Side-chain replacements in a nanobody directed against a glycine cleavage system H protein

The target was the H protein of the glycine cleavage system from Crossiella. The site addressed by the binder, a nanobody (VHH), lay mostly on β-strands and adjoining loops, where aromatic side chains stood beside charged ones. All structures and changes in binding described here were predicted by a computational model, and none was observed experimentally.

Target sequence: MFVDFQTLRFTRDHTWVRHRGDTLRVGLTDVLTRGLTDLVEVGLPPLGGDVHLLAPCGFLATRTWFGDLFAPMSGLVVERNERLFDDPGLIVRDPYDTGWLFEIRTTGDPLLDTLDGADYLELVSQVP

Starting nanobody sequence: DVQLVESGGGLVQPGGSLRLSCAASGFTVSSWSIGWFRQAPGKEREFIGAIYVVGLTIYYEVSEKGRFTISRDNSKNTLYLQMNSLRPEDTAVYYCAAHRKSGPGSQEYYWGQGTLVTVSS

In silico complex, binder last:
């Protein structure tokens, strides 16, 4: 695995969170992105806007389905990956690095409901 | 029970217009992301567009630069698809689909039974 799971937290919605000083970078795991065929568009929360824990903050659309993005924690959006507006497929090709979504500065909410890498790997190893 | 019922399909000549309706029950249409798909004979079901919980509307390129417009009427709990400048390749069964606030990649849509649109001279 090329991904350093020790630096990441995960959600059951298949997002990852990487600490970057006083900000957090958010992306989607390869478990989710493997299933995204022909990603058409990504909607990210606006710069300077608030996102709220487990609330919808954006969207994904493919040729064959659509869905909401959920924020893994509350905070202020301080950066967005604007490459995704011209190349949303980057989310699929490189989900843990150049395919990141946005960064937030927290409003003090803890990461209490996230999983570490070991727990996330156990979660996704369970095939329905 | 969640139900979606499409209506408004029919036979229309090329260049014509139709408005499809999707009446929702069992949930409030503004509380879920809800959208339109179509499936032409012998082809895979295609996404047309959706209104997301965050209030944004997007369209897949199958709608071809604004020929299709999605709207909703919360007082009637109904989603609409306005189709203009119809072409024979728009012939398909049109489906409404919704899912509650589940994460990306969820495949647990609630589907309507579809309404047939035939574009033929």
């Amino acid at each position: 695995m090329f991904v350093d799971f020790q630096t990441l937290r995960f959600t059951r919605d298949h997002t990852w969170v990487r600490h970057r000083g006083d900000t957090l970078r958010v992306g989607l795991t390869d478990v989710l992105t493997r299933g995204l065929t022909d990603l058409v568009e990504v909607g990210l929360p606006p710069l300077g806007g608030d996102v709220h824990l487990l609330a919808p903050c954006g969207f994904l659309a493919t040729r064959t389905w659509f869905g909401d993005l959920f924020a893994p924690m509350s905070g202020l959006v301080v950066e967005r990956n604007e490459r995704l507006f011209d190349d949303p497929g980057l989310i699929v090709r490189d989900p843990y690095d150049t395919g990141w979504l946005f960064e937030i500065r927290t409003t003090g909410d803890p990461l209490l409901d996230t999983l570490d890498g070991a727990d996330y790997l156990e979660l996704v190893s369970q095939v329905p | 029970d969640v139900q979606l019922v499409e209506s408004g399909g029919g036979l229309v000549q090329p260049g014509g217009s139709l408005r499809l309706s999707c009446a929702a029950s069992g949930f409030t249409v503004s509380s879920w992301s809800i959208g339109w798909f179509r499936q032409a004979p012998g082809k895979e079901r295609e996404f047309i567009g959706a209104i997301y919980v965050v209030g944004l509307t997007i369209y897949y390129e199958v709608s071809e630069k604004g020929r299709f417009t999605i709207s909703r009427d919360n007082s009637k709990n109904t989603l609409y698809l306005q189709m203009n400048s119809l072409r024979p390749e728009d012939t398909a069964v049109y489906y409404c689909a919704a899912h509650r606030k589940s994460g990306p990649g969820s495949q647990e849509y609630y589907w309507g039974q579809g309404t047939l649109v035939t574009v033929s001279s």

Residues were numbered sequentially along each chain, without an antibody numbering scheme. In the starting complex, the binder's framework covered target Arg63 to Phe66, CDR2 lay against target Pro56 and Phe59, and CDR3 reached target Leu32, Trp65 and Phe70. Each mutant was compared with its parent, the best design at that point.

1. The tyrosine 109 to leucine mutant, assessed against the target, showed a large gain in predicted affinity and became the parent. In CDR3, the tyrosine had rested on target Trp65 and Phe66 and formed a hydrogen bond to the Phe66 backbone. Leucine gave up that bond but kept both aromatic neighbours, while binder His99 acquired a hydrogen bond to the backbone of target Asp68. A smaller, aliphatic side chain may have fitted the two rings better and allowed the loop to settle.

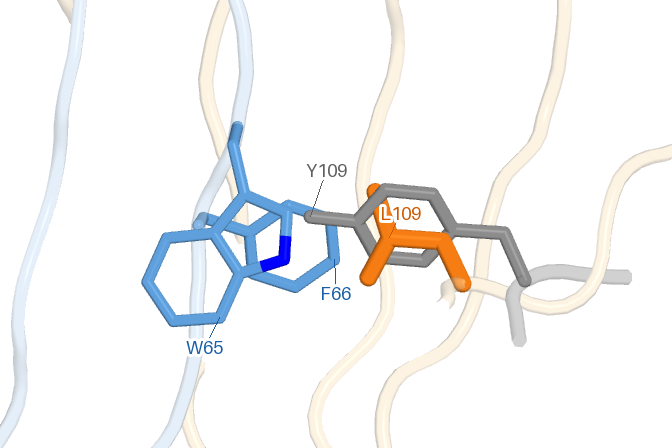
Tyrosine 109 to leucine beside target Trp65 and Phe66, with the old side chain in gray, the new one in orange and target residues in blue. Dashes in these pictures mark polar contacts in a single prediction; the discussion ignores those that don't recur across predictions.

2. Within CDR2, the valine 53 to arginine replacement decreased predicted affinity and was discarded. Arginine preserved the contact with target Pro56, and its backbone formed hydrogen bonds with that of target Cys57 and Gly58. However, the binder shifted, and its Tyr52 lost both a hydrogen bond to the target Leu60 backbone and contact with target Phe66. The long, charged side chain seemed to be accommodated at its neighbour's expense.

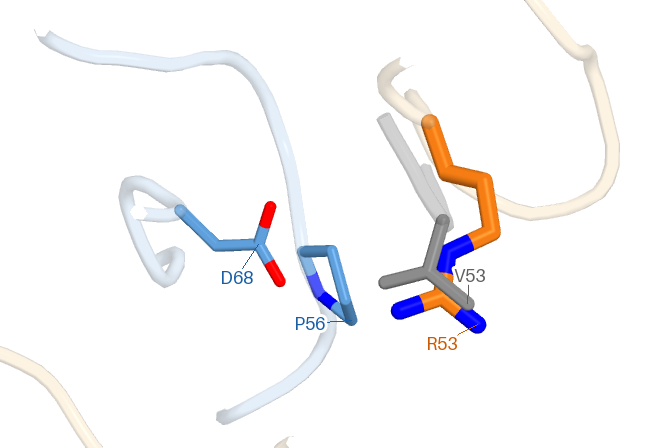
Valine 53 to arginine with target Pro56 and Asp68, the old binder superimposed on the new pose.

3. As a result of changing tyrosine 52 to tryptophan, computed affinity fell, and the parent was retained. Both CDR2 rings lay against target Phe59 and Phe66, but tryptophan lacked the hydrogen bond to the target Leu60 backbone. Binder Ser33 also parted from target Phe66, suggesting that the larger indole disturbed the packing around it.

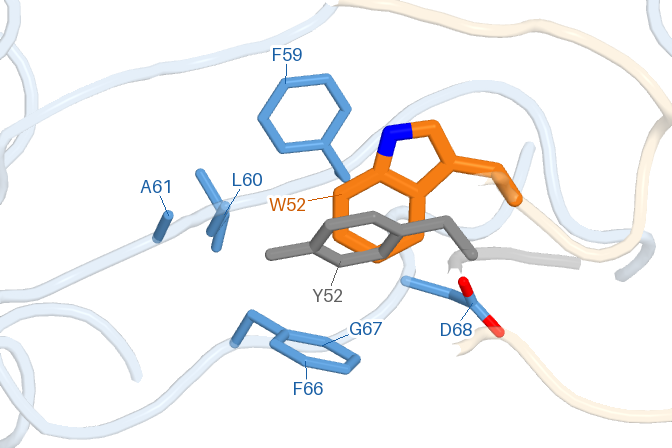
Tyrosine 52 to tryptophan among target residues including Phe59, Leu60 and Phe66.

4. The mutant combining serine 33 to arginine, lysine 101 to isoleucine and glycine 105 to threonine was predicted to bind far worse and was set aside. In CDR1, Arg33 exchanged serine's hydrogen bond to target Asp68 for a salt bridge. In CDR3, Ile101 lost lysine's salt bridge to target Asp13 and its hydrogen bond to the target Leu54 backbone, while Thr105, like glycine, only grazed the target. The binder moved, again drawing its Tyr52 from target Leu60 and Phe66. No single replacement could be blamed, but the new salt bridge evidently did not compensate.

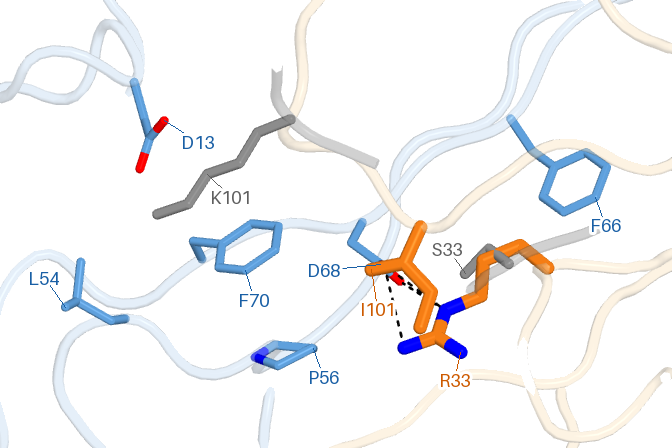
Serine 33 to arginine and lysine 101 to isoleucine, with target residues including Asp13, Phe66, Asp68 and Phe70.

5. Glutamine 107 to serine was approximately neutral for modelled binding and was not carried forward. The CDR3 glutamine had touched target Leu32 and Trp65, with a backbone hydrogen bond to the latter, whereas serine made no lasting contact. Those interactions apparently contributed little on balance.

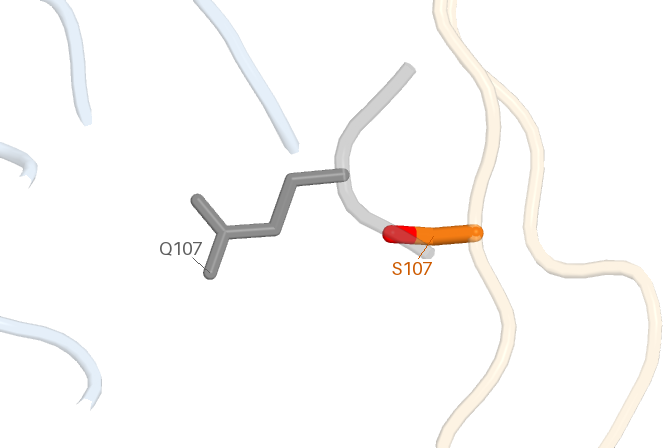
Glutamine 107 to serine, with the old binder overlaid on the new pose.

6. The mutant carrying valine 53 to histidine, glycine 105 to tyrosine and glutamine 107 to valine showed a large loss in predicted affinity, leaving the parent unchanged. Binder His53 stayed on target Pro56 and added a backbone hydrogen bond to target Gly58. In CDR3, Tyr105 reached target Leu32, while Val107 kept only a glancing contact with target Trp65. As with arginine at position 53, the binder shifted and its Tyr52 lost hold of target Leu60 and Phe66. Bulk at position 53 was therefore a plausible contributor, although this mutant did not isolate it.

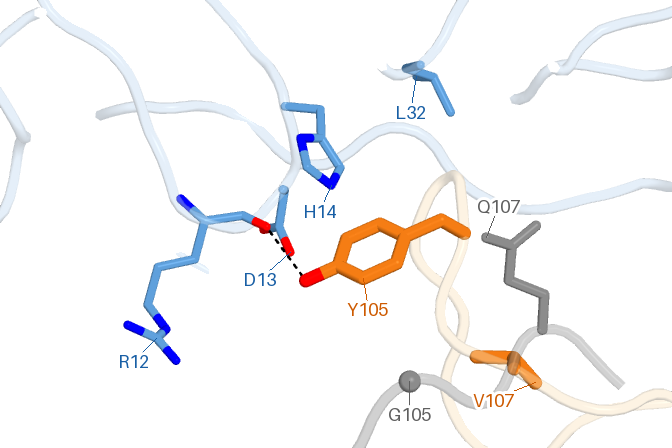
Glycine 105 to tyrosine and glutamine 107 to valine with target Arg12, Asp13, His14 and Leu32, the old binder superimposed on the new pose.

7. Within CDR1, the serine 33 to tryptophan replacement sharply decreased predicted affinity and was rejected. Serine had sat against target Phe66 while hydrogen bonding to target Asp68. The mutant could not be placed reliably on the target, so its contacts offered no explanation. Together with the mutant containing Arg33, the result suggested that this position had little room for a large side chain.

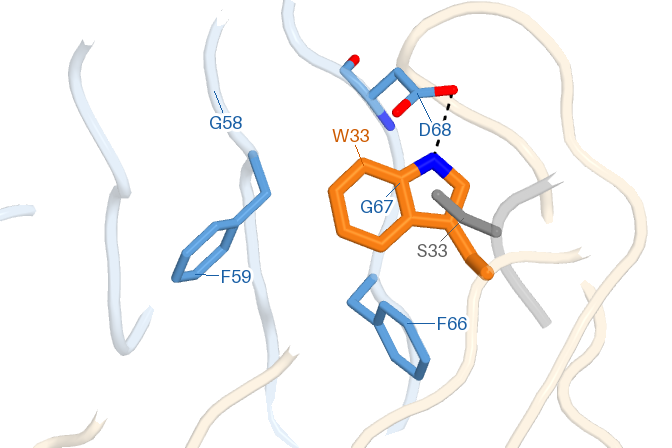
Serine 33 to tryptophan with target residues including Phe59, Phe66 and Asp68.

8. As a result of changing alanine 50 to valine, predicted affinity declined, and alanine was kept. This CDR2 residue had touched target Phe66, and valine reached target Phe59 as well. Yet the binder was displaced, separating its Phe47 from target Phe66 and its Val54 from target Gly58. Even two extra methyl groups appeared to overfill this part of the interface.

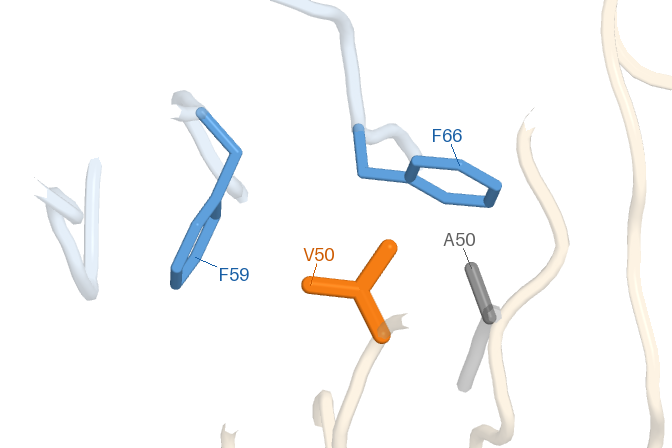
Alanine 50 to valine beside target Phe59 and Phe66.

9. The mutant combining tyrosine 52 to phenylalanine, lysine 101 to serine and glutamine 107 to leucine was expected to bind better and became the parent. Binder Phe52 remained on target Phe59 and Phe66 without tyrosine's hydrogen bond, and binder Ser101 gave up the salt bridge to target Asp13. Binder Leu107 reproduced glutamine's contacts with target Leu32 and Trp65, including the backbone hydrogen bond, using a nonpolar side chain suited to those partners. Elsewhere, binder Ile58 met target Glu41 and binder Tyr60 met target Arg63. The gain could not be assigned to one replacement, but the lost polar interactions were apparently dispensable in this combination.

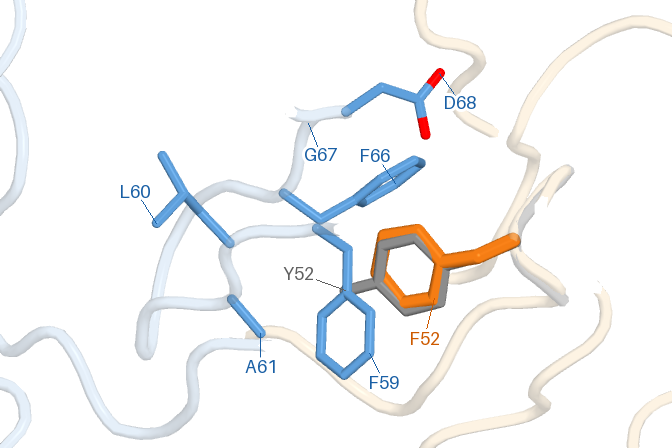
Tyrosine 52 to phenylalanine among target residues including Phe59, Leu60 and Phe66.

10. Alanine 97 to phenylalanine, proline 104 to arginine and leucine 109 to methionine, all in CDR3, were together a large loss for predicted binding and were dropped. Phe97 pressed on target Phe66, which alanine had scarcely reached, and Arg104, like proline, only brushed target Asp13. Met109 did not maintain leucine's contacts with target Trp65 and Phe66. In addition, binder His99 lost its packing and backbone hydrogen bond with target Asp68, and binder Glu44 approached the similarly charged target Asp38. Crowding near target Phe66, a less rigid loop or the loss of leucine could each have contributed.

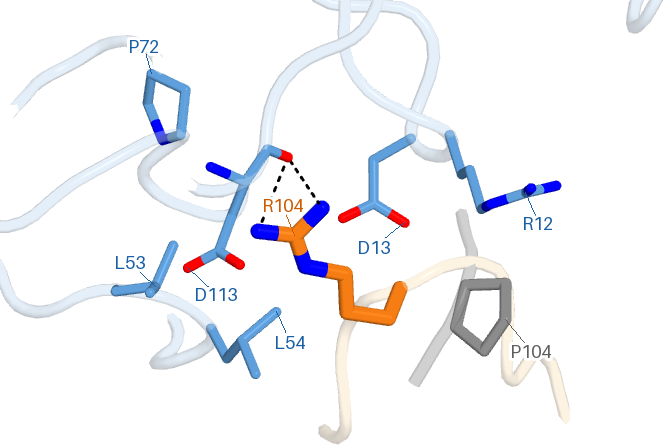
Proline 104 to arginine with target residues including Arg12, Asp13 and Leu54.

11. The histidine 99 to glutamine mutant showed essentially no change in computed affinity, and the parent stood. Histidine in CDR3 had contacted target Phe66, Gly67, Asp68 and Phe70. Glutamine retained only the Gly67 contact and the hydrogen bond to the Asp68 backbone, so the ring's broader packing seemed unnecessary.

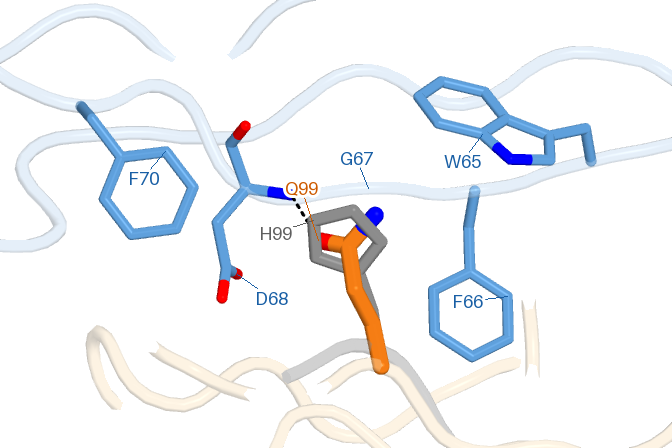
Histidine 99 to glutamine with target Trp65, Phe66, Gly67, Asp68 and Phe70.

12. Within CDR3, the arginine 100 to aspartate replacement increased predicted affinity and was carried forward. Neither residue made more than marginal contact with target Asp68 and Phe70, although binder Pro104 now settled against target Leu54. The direct contacts did not explain the gain, particularly as a negative charge had been introduced near an acidic target residue. An indirect effect on loop shape was possible.

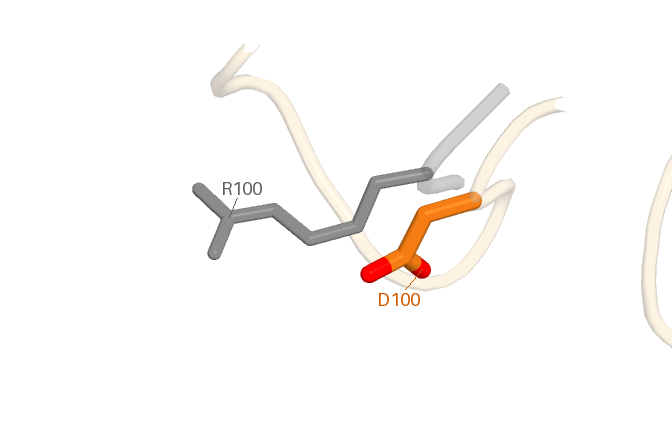
Arginine 100 to aspartate in the binder.

13. As a result of changing valine 53 to alanine, predicted affinity was neither appreciably gained nor lost, and valine remained. Alanine preserved the CDR2 contact with target Pro56. Considered alongside the arginine and histidine mutants, this suggested that a small side chain sufficed here and that larger ones disturbed the fit.

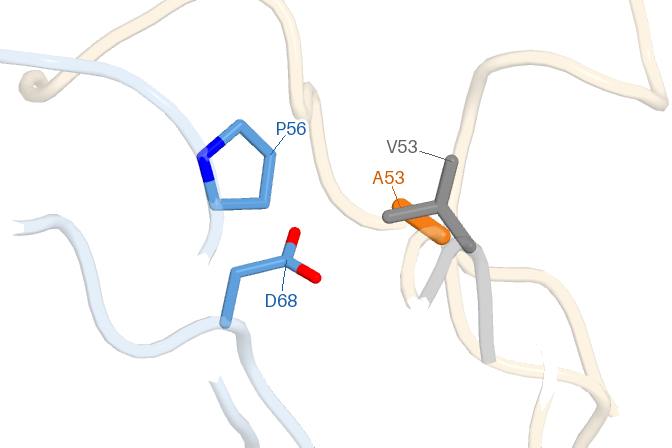
Valine 53 to alanine with target Pro56 and Asp68.

14. The leucine 56 to glycine mutant was predicted to bind about equally well and was not adopted. Removing this CDR2 side chain abolished its contact with target Phe59, and binder Ile58 also left target Glu41 and Phe59. New contacts, from binder Tyr59 to target Glu41 and from binder Glu61 to target Val40, may have offset the losses.

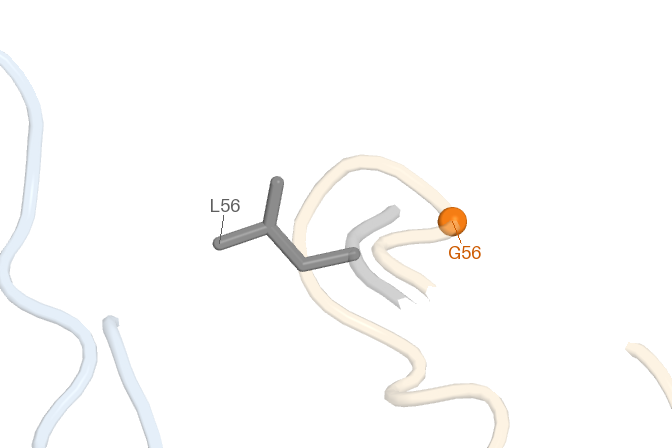
Leucine 56 to glycine, with the old binder overlaid on the new pose.

15. Isoleucine 58 to alanine, histidine 99 to valine and glycine 103 to tryptophan were jointly about neutral for modelled binding and were not retained. In CDR2, Ala58 kept target Phe59 but lost target Glu41. In CDR3, Val99 touched only target Phe66, forfeiting the hydrogen bonds to target Asp68, and Trp103, like glycine, hardly reached the target. Those bonds thus appeared inessential, although opposing effects among the replacements could not be excluded.

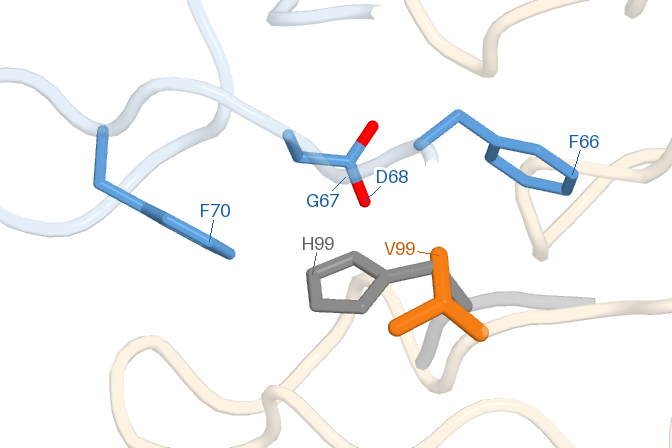
Histidine 99 to valine with target Phe66, Gly67, Asp68 and Phe70.

The best design overall was mutant 12, which was predicted to bind far better than the starting nanobody. It carried tyrosine 52 to phenylalanine, arginine 100 to aspartate, lysine 101 to serine, glutamine 107 to leucine and tyrosine 109 to leucine.

Final nanobody sequence: DVQLVESGGGLVQPGGSLRLSCAASGFTVSSWSIGWFRQAPGKEREFIGAIFVVGLTIYYEVSEKGRFTISRDNSKNTLYLQMNSLRPEDTAVYYCAAHDSSGPGSLELYWGQGTLVTVSS

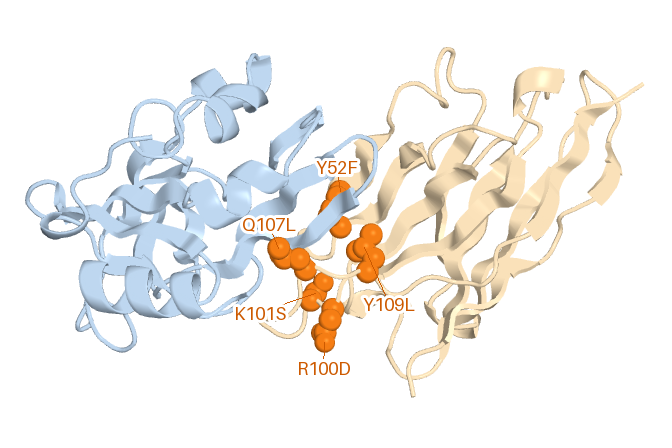
The whole final complex, with the target in pale blue, the binder in pale orange and side chains differing from the start as orange spheres.

Taken together, the predictions favored a closely fitted, largely nonpolar surface around target Phe59, Trp65 and Phe66. The binder supplied it through framework Phe37 and Phe47, which were never varied, an aromatic ring smaller than tryptophan at position 52, and leucine at position 109, the most beneficial single replacement. Small side chains were preferred at binder positions 33, 50 and 53: serine to bond with target Asp68, alanine against target Phe66, and valine or alanine against target Pro56. In CDR3, aspartate was favored over arginine at position 100, whereas Ser101 and Leu107 were supported only in combination with Phe52. Binder positions 56, 99 and 107 tolerated reduced contact. The predictions chiefly disfavored added bulk at binder positions 33, 50, 52 and 53, where any new contact tended to come at the cost of the existing packing around target Phe66.